Student: The target is a D-alanyl-D-alanine carboxypeptidase family protein from Eubacteriales: MYPTITSSFRTAEDQQDILESKYEHYQKIGYSDKKAKAYAEEWVAMPGTSEHELGLCVDIASGDSRVTNQEVWDWLAKNSYKYGFIERYTAEKQDITGIIPEEWHYRYVGEKAAKEMYENGLCLEEYLQKAS

The starting minibinder is: SLEAEMAVLALVAEFREGPGDIEEARRALERIRPLLESDEEFADVLRSFLAYMERNGVTLTPEYRRAIEEEIRELQ

Here is the predicted structure of the unmutated complex.
Amino acid sequence: MYPTITSSFRTAEDQQDILESKYEHYQKIGYSDKKAKAYAEEWVAMPGTSEHELGLCVDIASGDSRVTNQEVWDWLAKNSYKYGFIERYTAEKQDITGIIPEEWHYRYVGEKAAKEMYENGLCLEEYLQKAS
Amino acid sequence: SLEAEMAVLALVAEFREGPGDIEEARRALERIRPLLESDEEFADVLRSFLAYMERNGVTLTPEYRRAIEEEIRELQ
Repeated sequence: MYPTITSSFRTAEDQQDILESKYEHYQKIGYSDKKAKAYAEEWVAMPGTSEHELGLCVDIASGDSRVTNQEVWDWLAKNSYKYGFIERYTAEKQDITGIIPEEWHYRYVGEKAAKEMYENGLCLEEYLQKAS
Repeated sequence: SLEAEMAVLALVAEFREGPGDIEEARRALERIRPLLESDEEFADVLRSFLAYMERNGVTLTPEYRRAIEEEIRELQ
């Protein structure tokens, strides 16, 4: 029997929190206030990350005490693309995304895009640049 | 199962803001069905999807709701 998962989609308020989190991250790694705001706003304005896609990100964890979060996250890393989801912030892409790894954080991009990103090892930022 | 849970999330993401076209709704259902092991599991996924949308205050258009409910009936 497969375990149940706990999940939540992010709201418009969550998206504003994400913008503020990106801003704080850039400040912590040494960008000036002006650059940190510009990079955070640029990230949010990218196609596929805009406010119009609120509710496309979900935080996923185990809902069953017999299955660890890590077991769920390991399965997701190998399988989520089949359902149109990508792991949004990986360790491999931290230099591009500016965010530390968040193994629970998945983004819906649709089956075609998710498969392409999975097969080619692309994060969303790379995919959107390639598509433009 | 993890497959069923992810299928529910995919449907929520597809229908949250609605494409406005009933045929897009049917195509989304067709894409999800092969990821599941049985018609019974698919019907359970569709019921869970409707419950999720209701619990979160998201109103589906009558056309989308009818399409989902019709599919559930046909699977039983």

Tutor: Every structure and effect on binding here is computed, not measured.

Student: Does E5R, in the binder's first helix, disrupt association with the target?

Tutor: Yes, predicted association is badly disrupted. E5 lies against target T4 and I5, whereas the arginine design has no reliable placement. The longer, oppositely charged side chain may fit poorly there.

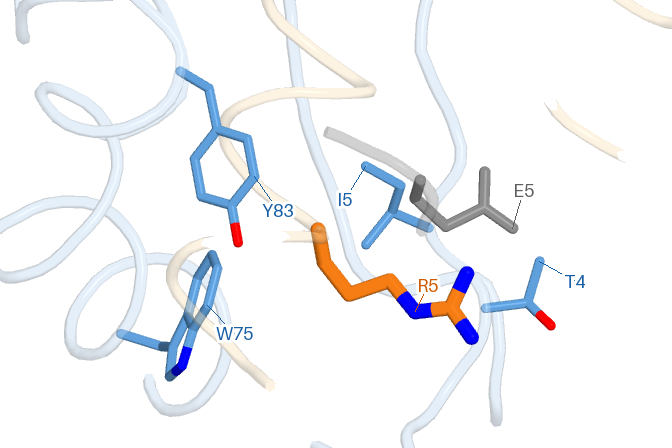
E5R laid onto the earlier pose near target T4 and I5, with the old side chain gray, the new orange and target residues blue. Each close-up shows one of several predicted models, with close polar atoms joined by dashes; the discussion ignores those that don't recur across predictions.

Student: Where does E5H+A10S stand relative to the current lead?

Tutor: About level, by prediction. H5 trades target T4 and I5 for Y2 and P3. S10 keeps alanine's contact with target Y83 and adds a hydrogen bond to its backbone. The separate effects are unknown, and we keep the starting design.

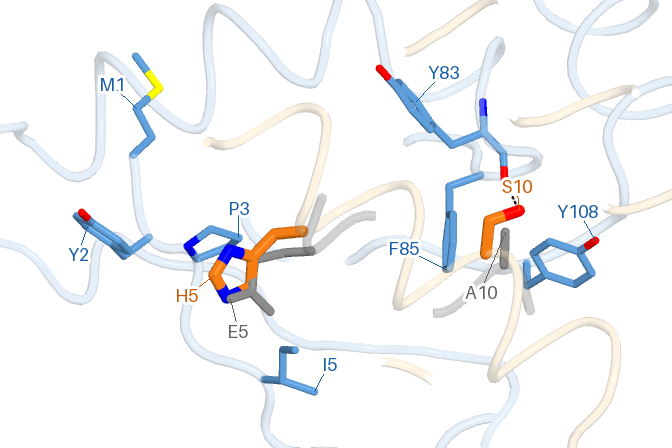
E5H+A10S near target Y2, P3 and Y83.

Student: Gain, loss or no change from S1Q+L2A?

Tutor: A large predicted loss. Binder S1 rests on target Y2, and binder L2 on P3 and W75, but the changed design finds no convincing pose. Removing leucine's hydrophobic bulk could be responsible, though the pair leaves that open.

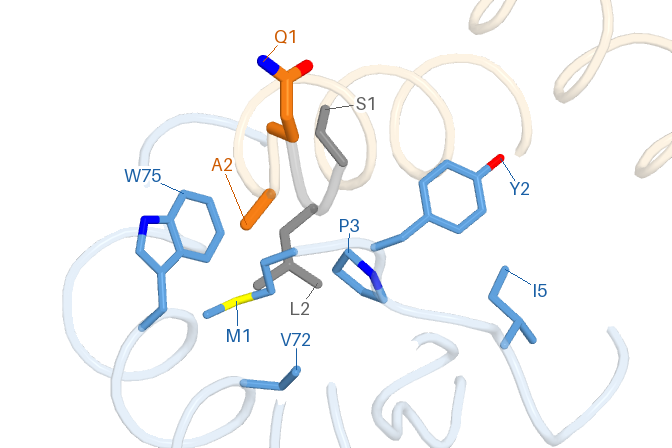
S1Q+L2A near target Y2, P3 and W75.

Student: Is binding gained or reduced with S1G?

Tutor: Neither; predicted binding is about unchanged. Glycine only brushes target Y2 and P3, so the terminal serine's contact seems dispensable.

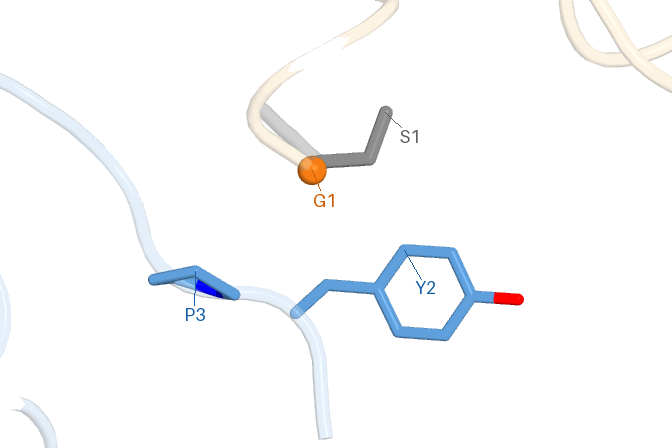
S1G beside target Y2 and P3.

Student: Does A13R+R16K, further along the first helix, disrupt association?

Tutor: Yes, in the model. R13 reaches target F85 as well as Y108, but K16 nearly loses arginine's contact with target G55. Binder L9 shifts from target S7 to I5, while binder M6 and E14 stop packing against I60 and Y108 respectively. A large charged group may sit awkwardly among these aromatics, but either change could matter.

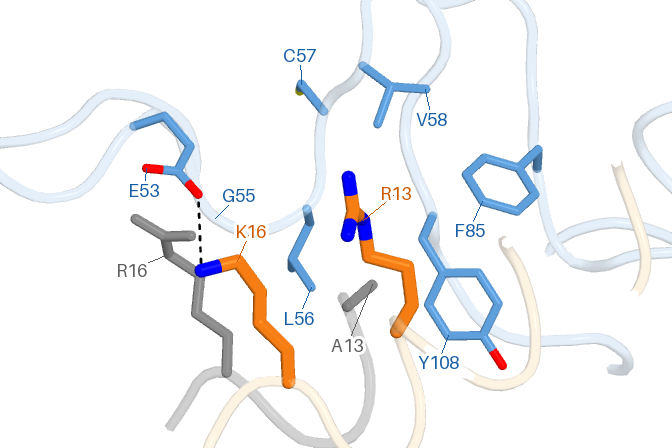
A13R+R16K near target G55, F85 and Y108.

Student: How does E3L+R31K compare with the current lead?

Tutor: Far behind in predicted binding, with no dependable pose. In the lead, E3 lies against target W75 and Y83, while R31, in the second helix, grazes target E111. I cannot separate the two changes.

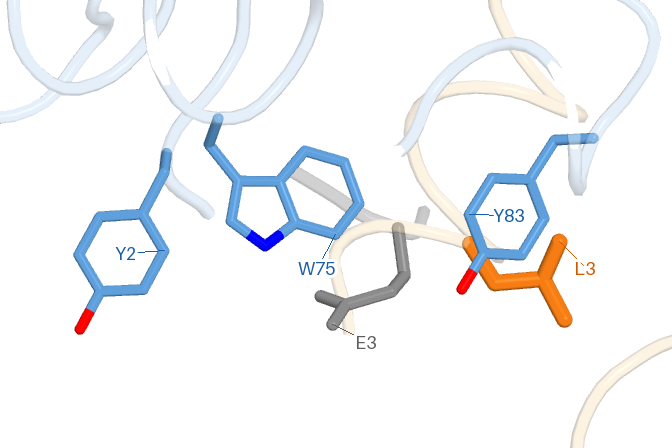
E3L near target W75 and Y83.

Student: Gain, loss or no change from A13L?

Tutor: A large computed loss. Alanine nestles against target Y108, but with leucine the binder has no trustworthy placement. Leucine's shape may not suit that space.

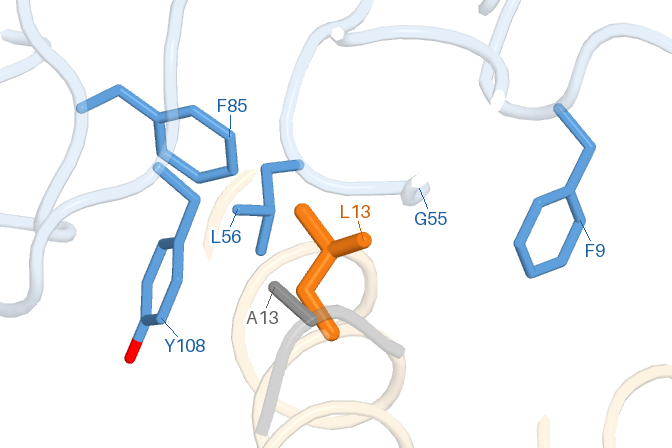
A13L near target F9, F85 and Y108.

Student: Is binding gained or reduced with A10E+A13I?

Tutor: Neither, the prediction says. I13 extends beyond target Y108 to F9, L56 and F85, so size alone does not explain the leucine result. E10 keeps target Y83 and adds Y108, but approaches the like charge of E111. Binder R16 gains a hydrogen bond to target G55's backbone, and binder L35 leaves K82. Better packing and repulsion might cancel.

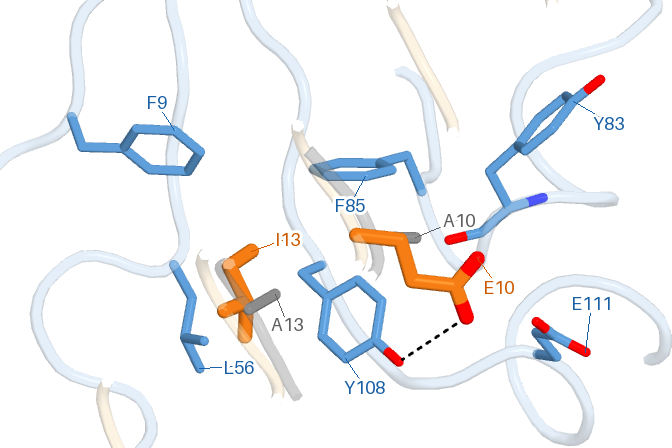
A10E+A13I among target F9, Y83, Y108 and E111.

Student: Does R31S disrupt association?

Tutor: No, modelled association is essentially unaffected. Both side chains only skim target E111, suggesting that arginine contributes little in this design. Binder R16 again bonds to target G55's backbone.

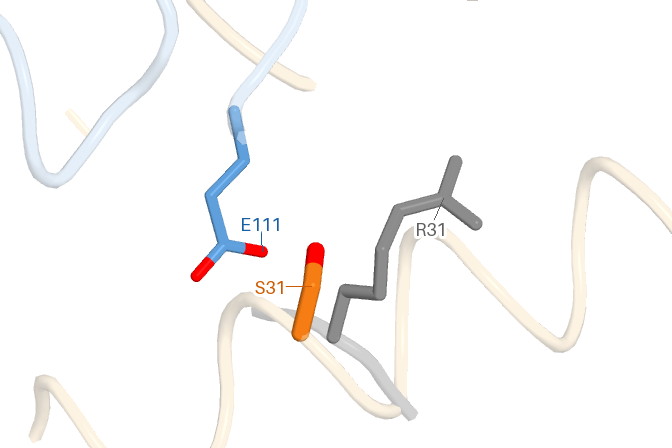
R31S near target E111.

Student: Where does E3Q+L35Y stand?

Tutor: Behind the current lead, as predicted binding goes. Q3 keeps target Y83 but loses W75. In the second helix, Y35 keeps Y83 and replaces leucine's packing on target K82 with a hydrogen bond to its backbone. Binder A10 also loses Y83. The new bond apparently does not make up for the lost packing.

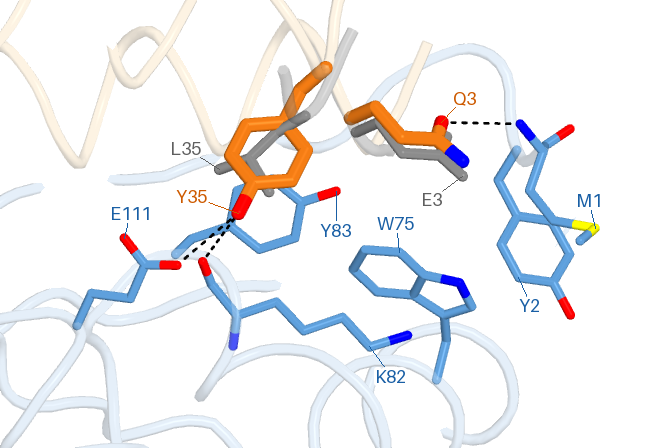
E3Q+L35Y near target W75, K82 and Y83.

Student: Gain, loss or no change from L2F+E3F?

Tutor: A large predicted loss, leaving no credible pose. The original pair covers target P3, W75 and Y83. Two rigid rings may crowd that surface, however aromatic it is.

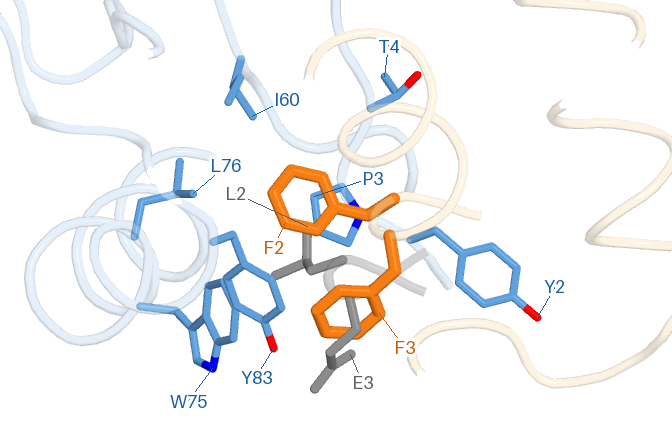
L2F+E3F near target P3, W75 and Y83.

Student: Is binding gained or reduced with A4S+E17Q?

Tutor: Gained, by prediction, and this becomes the current lead. Binder position 4 has no steady target contact either way. E17 only grazes target H52 and L54, whereas Q17 settles against L56. Binder A13 gains target F9, while binder L35 loses K82. A neutral amide may sit beside leucine more easily than a charge does, but neither change is tested alone.

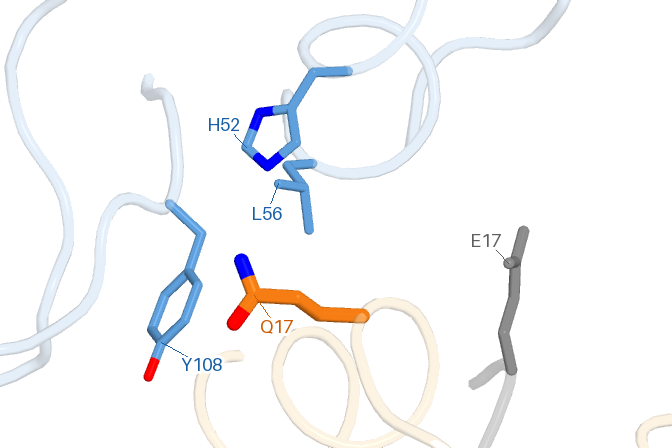
E17Q near target H52, L56 and Y108, with the old binder laid onto the new pose.

Student: Does E5H on this lead disrupt association?

Tutor: No, computed association is about the same, so we keep E5. Histidine leaves target T4, stays on I5, and hydrogen-bonds to I5's backbone and to S7. Binder L35 regains target K82, while binder L9 loses I60. New hydrogen bonds need not pay off, perhaps because they replace bonds to water.

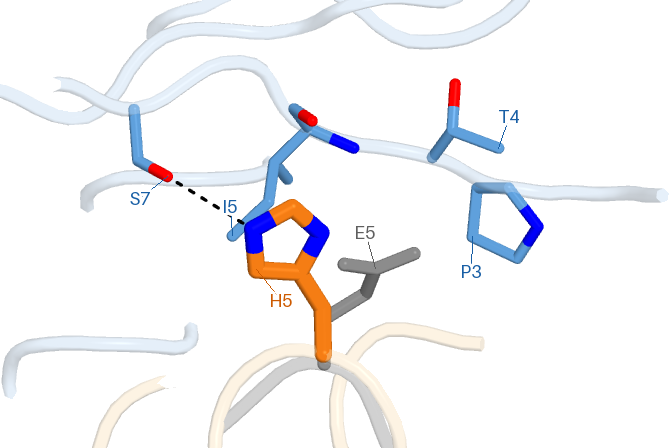
E5H near target T4, I5 and S7.

Student: Where does E3Q alone stand?

Tutor: Level with the current lead in the prediction. Glutamine keeps target W75 and loses Y83, so the negative charge seems unnecessary. That casts suspicion on L35Y in the earlier pair, although the background differs.

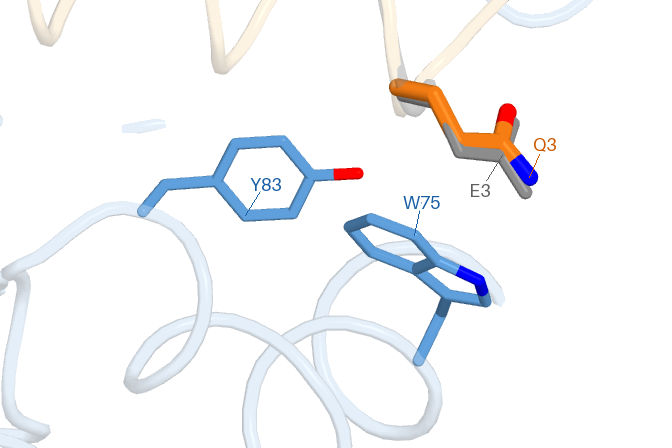
E3Q beside target W75 and Y83.

Student: Gain, loss or no change from A7L, in the first helix?

Tutor: A predicted loss. Leucine packs against target Y83, which alanine only brushes, but binder A13 loses target F9. The extra bulk may nudge the helix out of its seat.

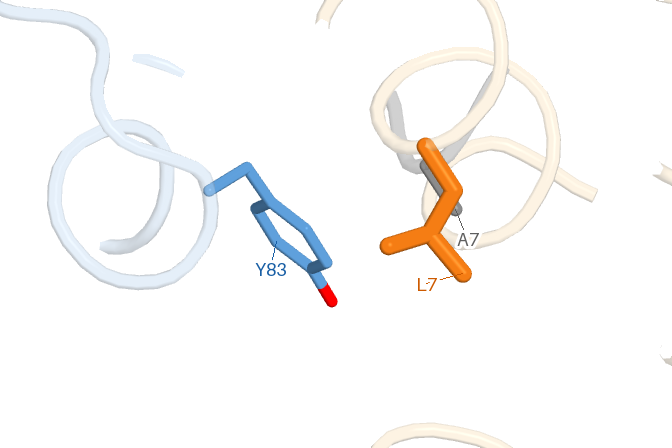
A7L beside target Y83.

Student: Is binding gained or reduced with A10S?

Tutor: Gained in the model, and we carry it forward. In the lead, A10 hardly reaches target Y83, F85 and Y108. Serine packs against Y83 and hydrogen-bonds to its backbone, plausibly because a small hydroxyl fits without crowding. Binder R31 also gains a salt bridge to target E111, while binder E14 loses its hydrogen bond to Y108. The earlier tie involving A10S included E5H and lacked A4S+E17Q, so context may matter.

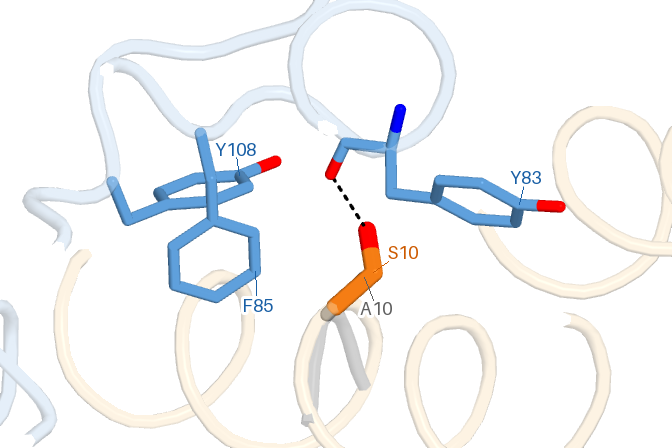
A10S near target Y83, F85 and Y108.

Student: Does S1G+A7G disrupt association?

Tutor: Yes, predicted association is weakened. Before and after, binder position 1 skims target Y2 and P3, and position 7 skims Y83. Binder E14 regains its bond to target Y108 and binder L35 regains K82, so contacts do not explain the loss. With S1G harmless earlier, I suspect that glycine at 7 loosens the helix.

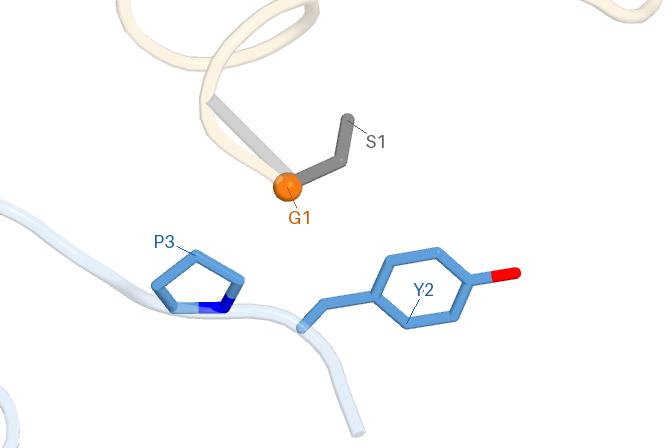
S1G near target Y2 and P3.

Student: Which design is best overall?

Tutor: The one carrying A4S+A10S+E17Q, whose predicted binding is far better than the start's, with a confidently modelled interface: SLESEMAVLSLVAEFRQGPGDIEEARRALERIRPLLESDEEFADVLRSFLAYMERNGVTLTPEYRRAIEEEIRELQ

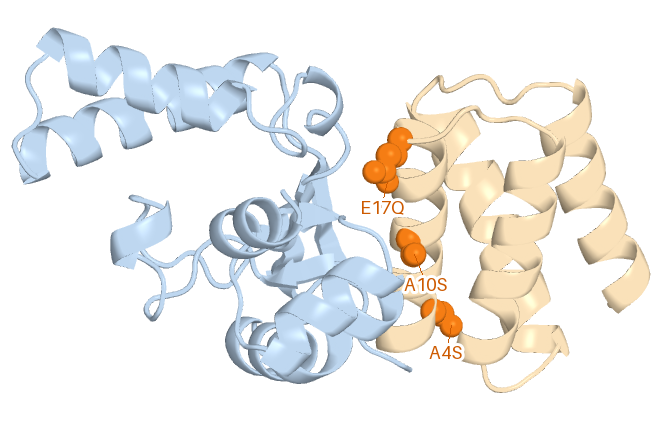
The final complex, with the target pale blue, the binder pale orange and changed side chains as orange spheres.

Student: What does this target want from a binder?

Tutor: The predictions favor a helix laid closely along its hydrophobic and aromatic surface. Binder L2 covers target P3 and W75, M6 contacts I60, W75, L76, Y83 and F85, and L9 contacts S7, F9, I60 and F85. Binder V12 and Y52 meet target F9, and L35 meets Y83. Of these, only L2 and L35 are varied, never alone, so their roles rest mainly on the modelled structure.

On the binder, the predictions favor alanine at 7, serine at 10 to bond with target Y83's backbone, and glutamine at 17, in company with S4, against target L56 and Y108. Position 3 accepts glutamate or glutamine, position 5 glutamate or histidine, and position 13 alanine or, alongside E10, isoleucine. Binder R31 can pair with target E111.

They argue against arginine at 5 and leucine at 7 or 13. Less certainly, because these come in pairs, they disfavor glycine at 7, arginine at 13, tyrosine at 35, shrinking L2, and large hydrophobic replacements at 2 and 3.